# Design review: a nanobody against a Roadblock/LAMTOR2 domain protein

The target was a Roadblock/LAMTOR2 domain-containing protein. Its site combined hydrophobic strand residues, acidic loop and helix residues, and the C-terminal tail.

Target sequence: MDEVLKEILRLEHSKGALVVGRDGLVISSVGMVDLDIDTVGALASSTLGTTEVLGEEAKLGKLDQIILQYKDGIALVQIISDEWILFLMGDRSMNIGMARYVIRKVAPKIVESLTKSF

Starting nanobody: QVQLQESGGGLVQAGGSLRLSCTYSGQTYGIFDNGWFRQAPGKERETVATIGVATDKTQYADAVKGRFTISRDNAKDTVYLEMNSLKPEDTAVYYCASRFRTKDYTLAVNWGQGTQVTVSS

At the start, the binder's CDR3 reached from target D38 to the terminal F118, CDR1 lay against target L25, I27 and W84, and CDR2 faced target D23, D82 and E83. Numbering is sequential along each chain and follows no antibody scheme. Nothing was measured; all structures and outcomes were computed predictions.

## Variant 1

G52F with R99V was a probable large impairment, leaving no reliable pose. In CDR2, G52 had only grazed target E83. In CDR3, R99 had hydrogen-bonded to target S117 and the L114 backbone and rested on F118. Valine cannot supply those bonds, and losing them without replacement may have been the cost.

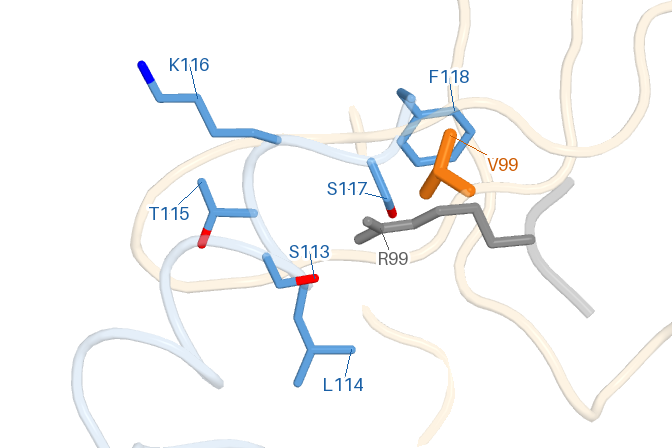
R99V overlaid on the earlier pose near target L114, S117 and F118, with the old side chain gray, the new one orange and target residues blue. These views use one predicted model apiece and draw its polar contacts as dashes; the text follows the consensus of the predictions, so the two can differ.

## Variant 2

Once the binder underwent D33Y, A54S, K57R and L107P, its complex was predicted to form far less readily. D33 had contacted target F118, A54 had met D23, and K57 had paired with D82. A bulky tyrosine or a proline constraining CDR3 could have disturbed the fit, but neither was isolated.

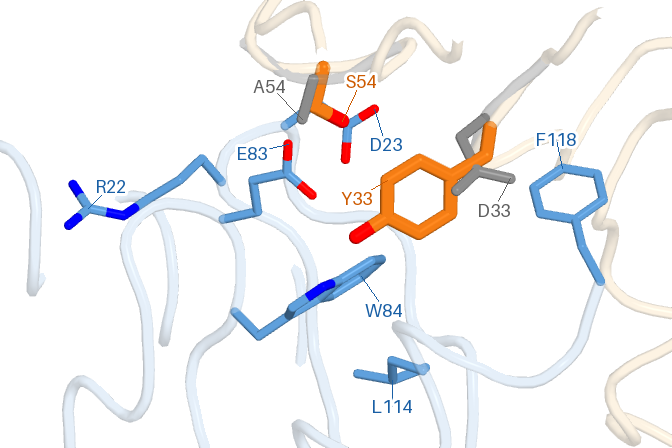
D33Y and A54S overlaid on the earlier pose near target D23 and F118.

## Variant 3

After A54S, K57R, R99F and L107P, the modelled binder held the target far more loosely than the running best did. Phenylalanine could not reproduce the hydrogen bonds from R99 to the target's tail. The other substitutions, all shared with variant 2, may also have contributed.

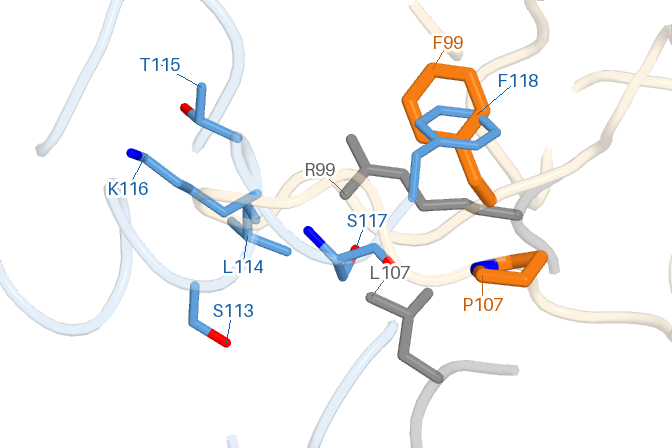
R99F and L107P overlaid on the earlier pose near target L114, S117 and F118.

## Variant 4

With N34D and R101Y, predicted binding weakened sharply. N34 had only brushed target F118, whereas R101 in CDR3 had formed a salt bridge with target D38 and a hydrogen bond to the V26 backbone. Losing that positive charge seemed the likelier cause.

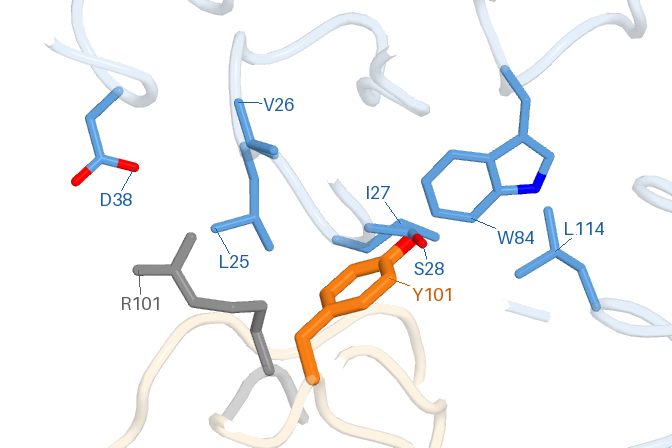
R101Y overlaid on the earlier pose near target V26, I27 and D38.

## Variant 5

G35A, S98L, R101P and L107M together greatly weakened computed binding. Of the residues replaced, only R101 had made substantial contact. Proline could neither pair with target D38 nor donate a hydrogen bond to V26, and it may also have bent CDR3.

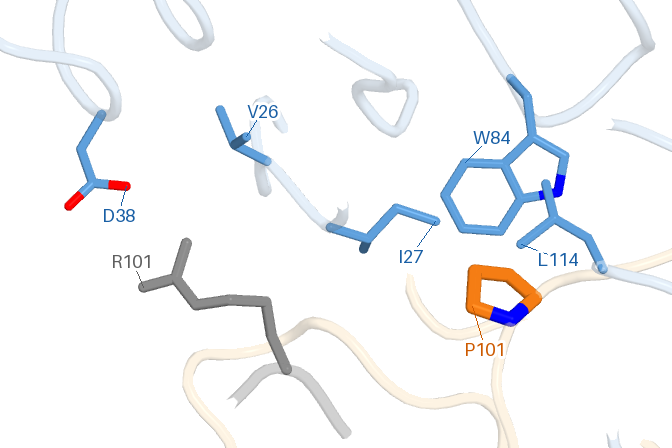
R101P overlaid on the earlier pose near target V26 and D38.

## Variant 6

The predicted verdict on A54S with R99N was strongly detrimental. Serine added only a hydroxyl beside target D23. Asparagine can donate hydrogen bonds, but it was probably too short to reach target L114 and S117 as arginine had.

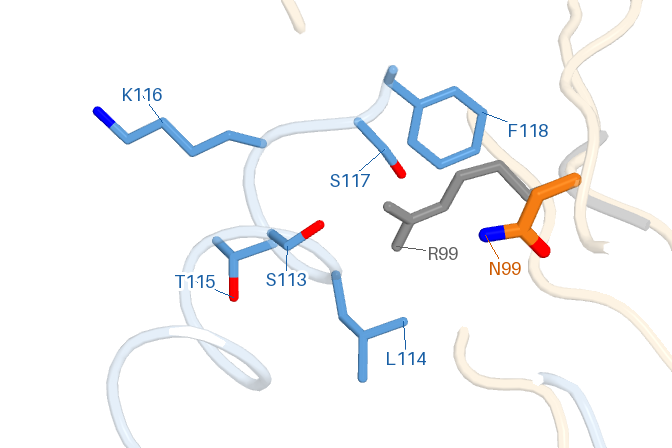
R99N overlaid on the earlier pose near target L114, S117 and F118.

## Variant 7

F32I with R101I was a probable severe impairment. The F32 ring in CDR1 had covered target L25, I27 and W84. Isoleucine offered less surface there, and at position 101 it offered no charge for target D38. Either loss could have mattered.

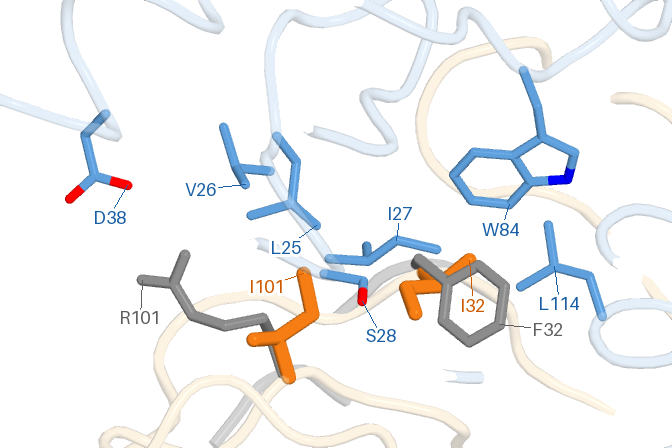
F32I and R101I overlaid on the earlier pose near target I27, D38 and W84.

## Variant 8

Given V53R and Y105R, the complex was expected to form less readily. V53 had made no lasting contact. Y105 in CDR3 had nestled against target V26, S28, S29 and I37 and hydrogen-bonded to D38. Arginine might have suited that acid, but probably could not replace the ring's packing.

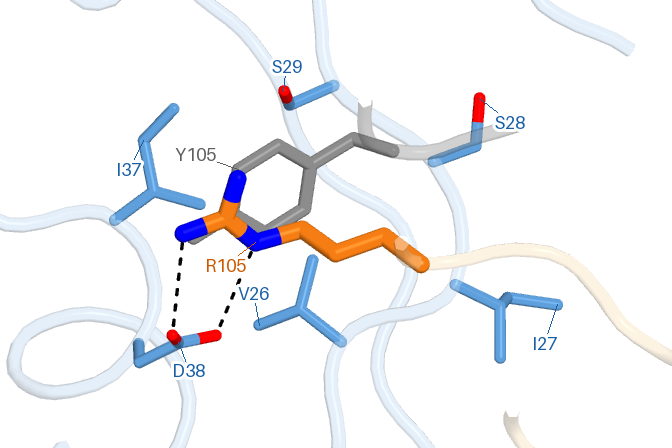
Y105R near target V26, S28, S29, I37 and D38.

## Variant 9

After N34Y and Y105G, the binder's predicted grip was much looser than that of the running best. Glycine removed the whole side chain lying between the target's strand and helix, a plausible cause. Tyrosine also added bulk in CDR1, where N34 had scarcely reached target F118.

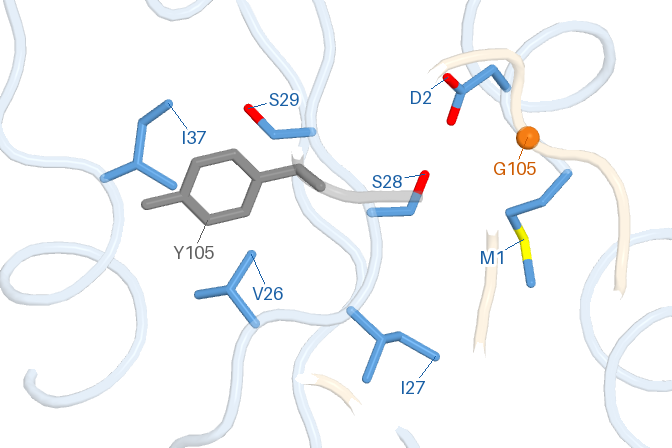
Y105G overlaid on the earlier pose near target V26, S28, S29 and I37.

## Variant 10

With D33N and Y105T, modelled binding fell steeply. Threonine kept a hydroxyl but presumably lacked tyrosine's reach toward target D38 and its broad packing face. D33N neutralized a residue beside target F118, and its separate effect was unknown.

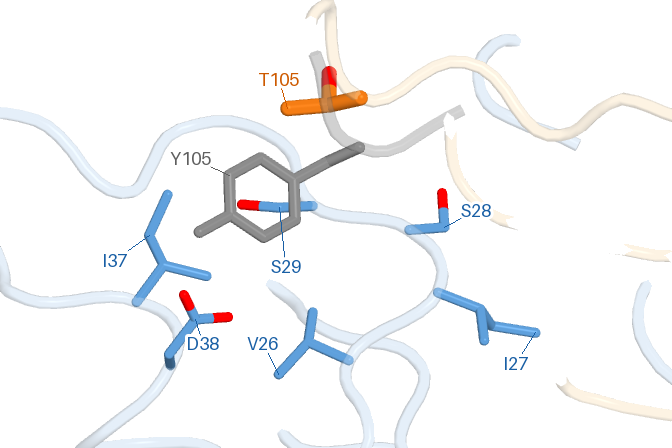
Y105T overlaid on the earlier pose near target V26, I37 and D38.

## Variant 11

A54K, R101Y, Y105L and L107M weakened predicted binding by a wide margin. Both binder partners of target D38, R101 and Y105, were replaced at once. Any attraction between the new lysine and target D23 apparently could not compensate.

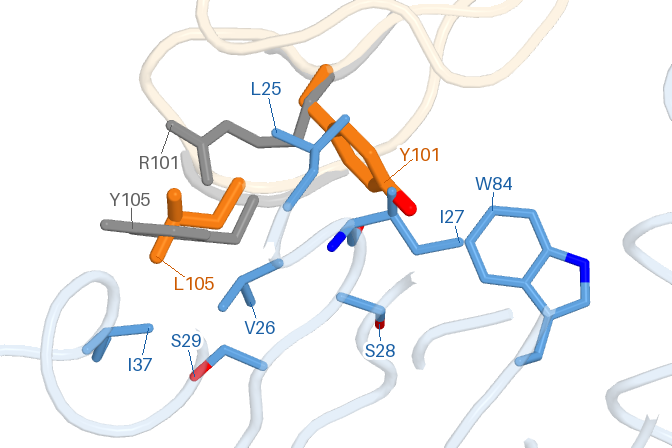
Y105L and R101Y overlaid on the earlier pose near target V26, I27 and I37.

## Variant 12

For D33S, T106Y, L107K and V109F, the computed verdict was highly detrimental. D33 and V109 had both lain against target F118, while T106 and L107 had skimmed I27. New rings and a charge near these hydrophobic residues may have fitted poorly, though the contacts singled out no cause.

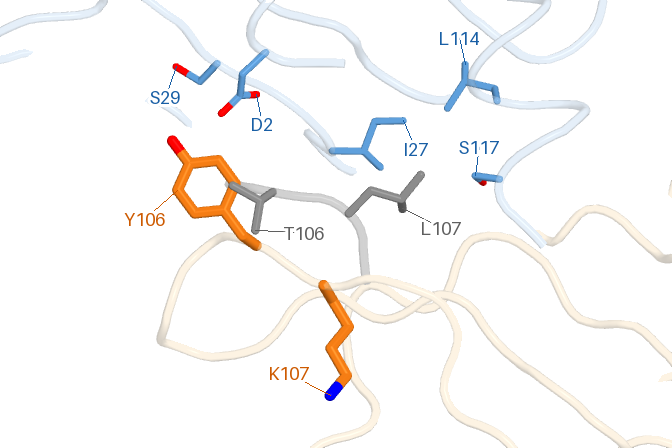
T106Y and L107K overlaid on the earlier pose near target D2, I27 and L114.

## Variant 13

F32H, V53D, A54V and R101L amounted to a probable major impairment. Histidine put a more polar ring against target L25, I27 and W84, and leucine gave up the salt bridge to D38. V53D also added negative charge to a loop facing target acids. Any of these could have contributed.

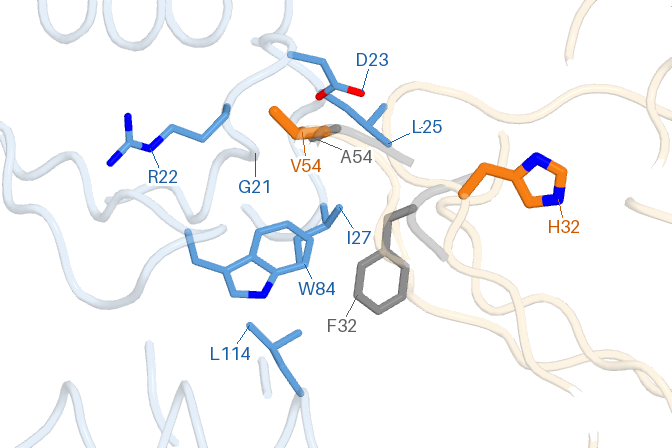
A54V and F32H overlaid on the earlier pose near target D23, L25, I27 and W84.

## Variant 14

When the binder took G35P and A97V, the complex was predicted to form much less readily, so the starting design remained the running best. A97 had sat against target F118, with G35 at its fringe. Valine may have crowded that ring, or proline may have distorted the nanobody's fold.

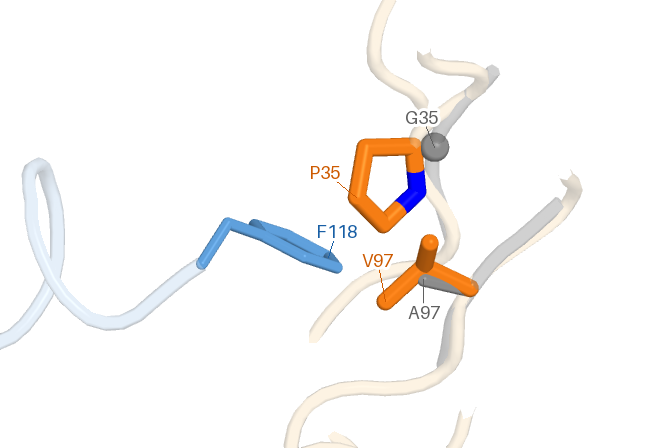
A97V and G35P overlaid on the earlier pose near target F118.

## Variant 15

After G52F and V109P, the binder was predicted to hold the target far more tightly than the running best did, and both were carried forward. Where glycine had hardly reached target E83, F52 pressed against E83, W84 and T115. P109 kept little of valine's contact with target F118. Elsewhere, binder K57 gained a salt bridge to target E83, and binder R101 shifted its packing from target I27 to L25.

The new aromatic contact was the likelier source of the gain, although proline may have helped shape CDR3. The result also cast suspicion on R99V in variant 1.

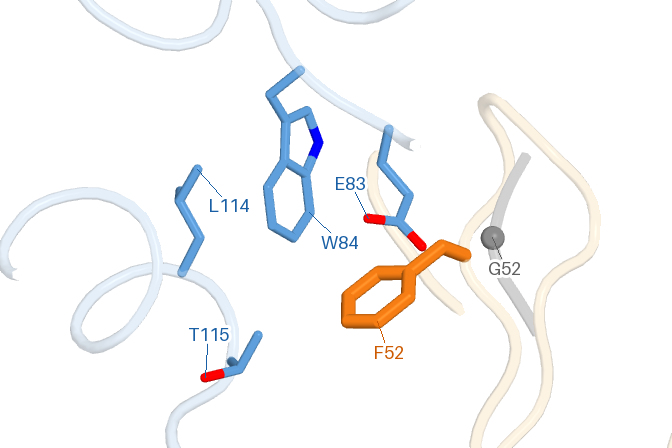
G52F near target E83, W84 and T115.

## Variant 16

With D33L, R99K, T106S and L107D, expected binding weakened greatly. In the new running best, R99 had hydrogen-bonded to the backbone of target L114 and K116, and L107 had rested on I27. Lysine kept the charge but lacked arginine's forked donor group, while aspartate probably suited I27 poorly.

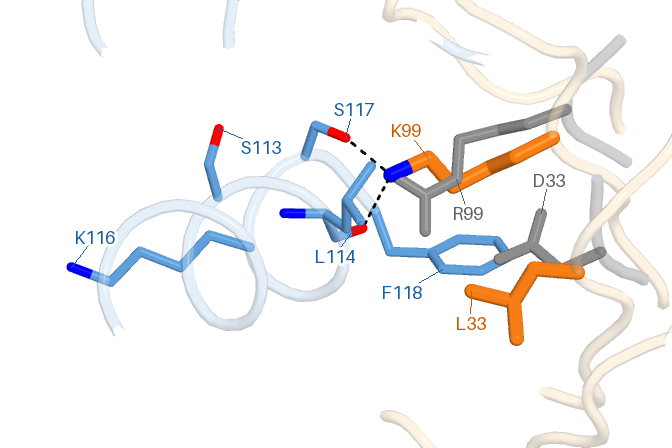
R99K and D33L near target L114, K116 and F118.

## Variant 17

D33R, A54S, K57R and R99V improved predicted binding, and this variant became the running best. R33 kept the contact with target F118 and added hydrogen bonds to S117 and the T115 backbone. V99 lost arginine's hydrogen bonds but lay against target S117 and F118. R33 seemed to have taken over securing the tail, which would explain why R99V was tolerated here and apparently not in variant 1.

In CDR2, S54 stayed on target D23, reached G21 and hydrogen-bonded to the E83 backbone. R57 formed salt bridges with both target D82 and E83, where lysine had engaged only E83. Target F118 exchanged contact with binder W111 for T50, and binder F32 reached target S117. No single substitution could be credited.

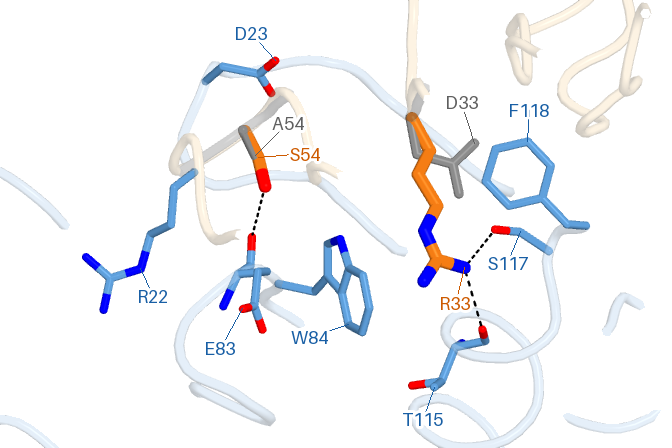
A54S and D33R near target D23, E83, T115, S117 and F118.

## Variant 18

The modelled verdict on S54Y, R57Y, S98Y and P109S was heavily detrimental. Tyrosine was probably too large for serine's place among target G21, D23 and E83, and at position 57 it could not form salt bridges to D82 and E83. S98 and P109 had made only marginal contact, but might have supported the shape of CDR3.

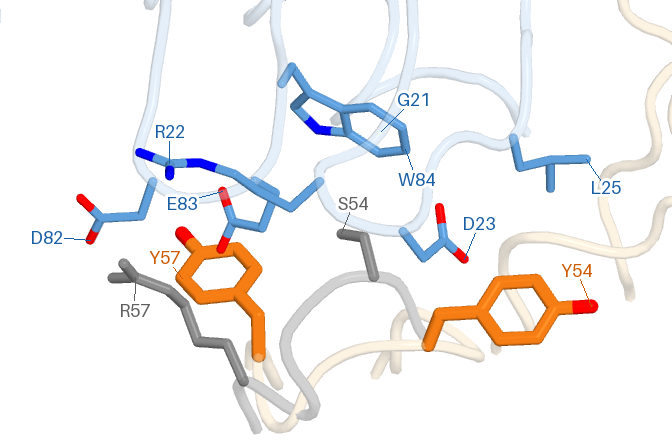
S54Y and R57Y near target G21, D23, D82 and E83.

## Variant 19

G30D with F52R was a probable large impairment. G30 had only grazed target L25, while F52 had leaned on E83 and W84. Despite the nearby acid, arginine may have been a poor substitute for aromatic packing, although aspartate near target L25 could also have hurt.

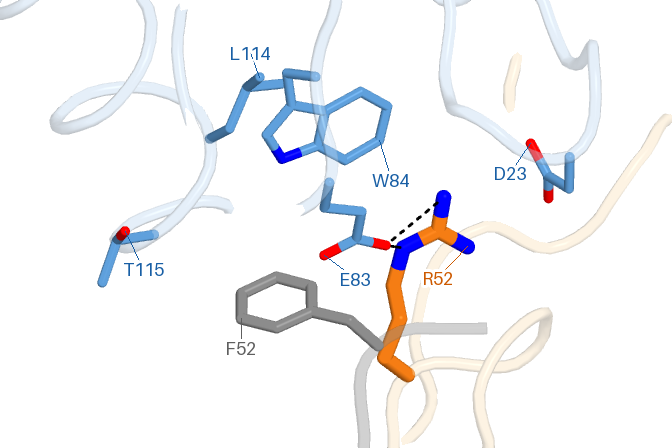
F52R near target E83, W84 and T115.

## The best design and what the target favored

Variant 17 was best overall, carrying D33R, G52F, A54S, K57R, R99V and V109P. It was predicted to bind far better than the start, with moderate confidence in the modelled interface.

Final nanobody: QVQLQESGGGLVQAGGSLRLSCTYSGQTYGIFRNGWFRQAPGKERETVATIFVSTDRTQYADAVKGRFTISRDNAKDTVYLEMNSLKPEDTAVYYCASVFRTKDYTLAPNWGQGTQVTVSS

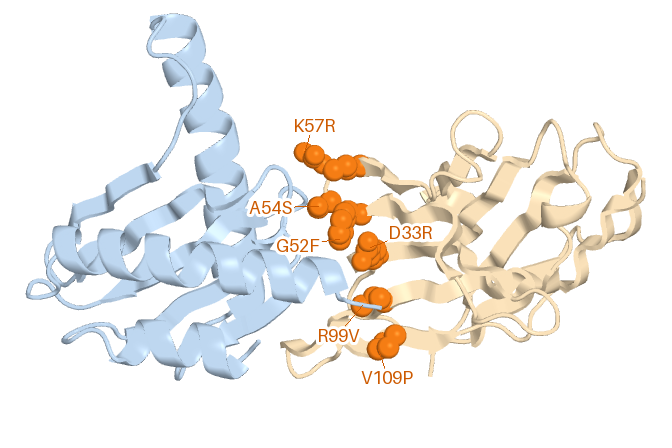
The final complex, with the target pale blue, the binder pale orange and side chains that differ from the start as orange spheres.

Substitutions always came in groups, so the preferences at individual positions were inferred. The predictions favored keeping binder R101 and Y105 against target V26 and D38, and aromatic rings at binder positions 32 and 52 around target W84. The target's acidic loops suited a small polar residue at binder position 54 and arginine at 57. Its tail appeared to need an arginine donating hydrogen bonds, from either position 33 or 99, while binder F37, T50, A97 and V99 surrounded target F118.

The predictions disfavored replacing binder R101 or Y105, or removing R99 without supplying another arginine for the tail. More tentatively, they argued against bulky side chains at binder positions 54 and 98, proline at 35 or 107, and charge at 52 or 107.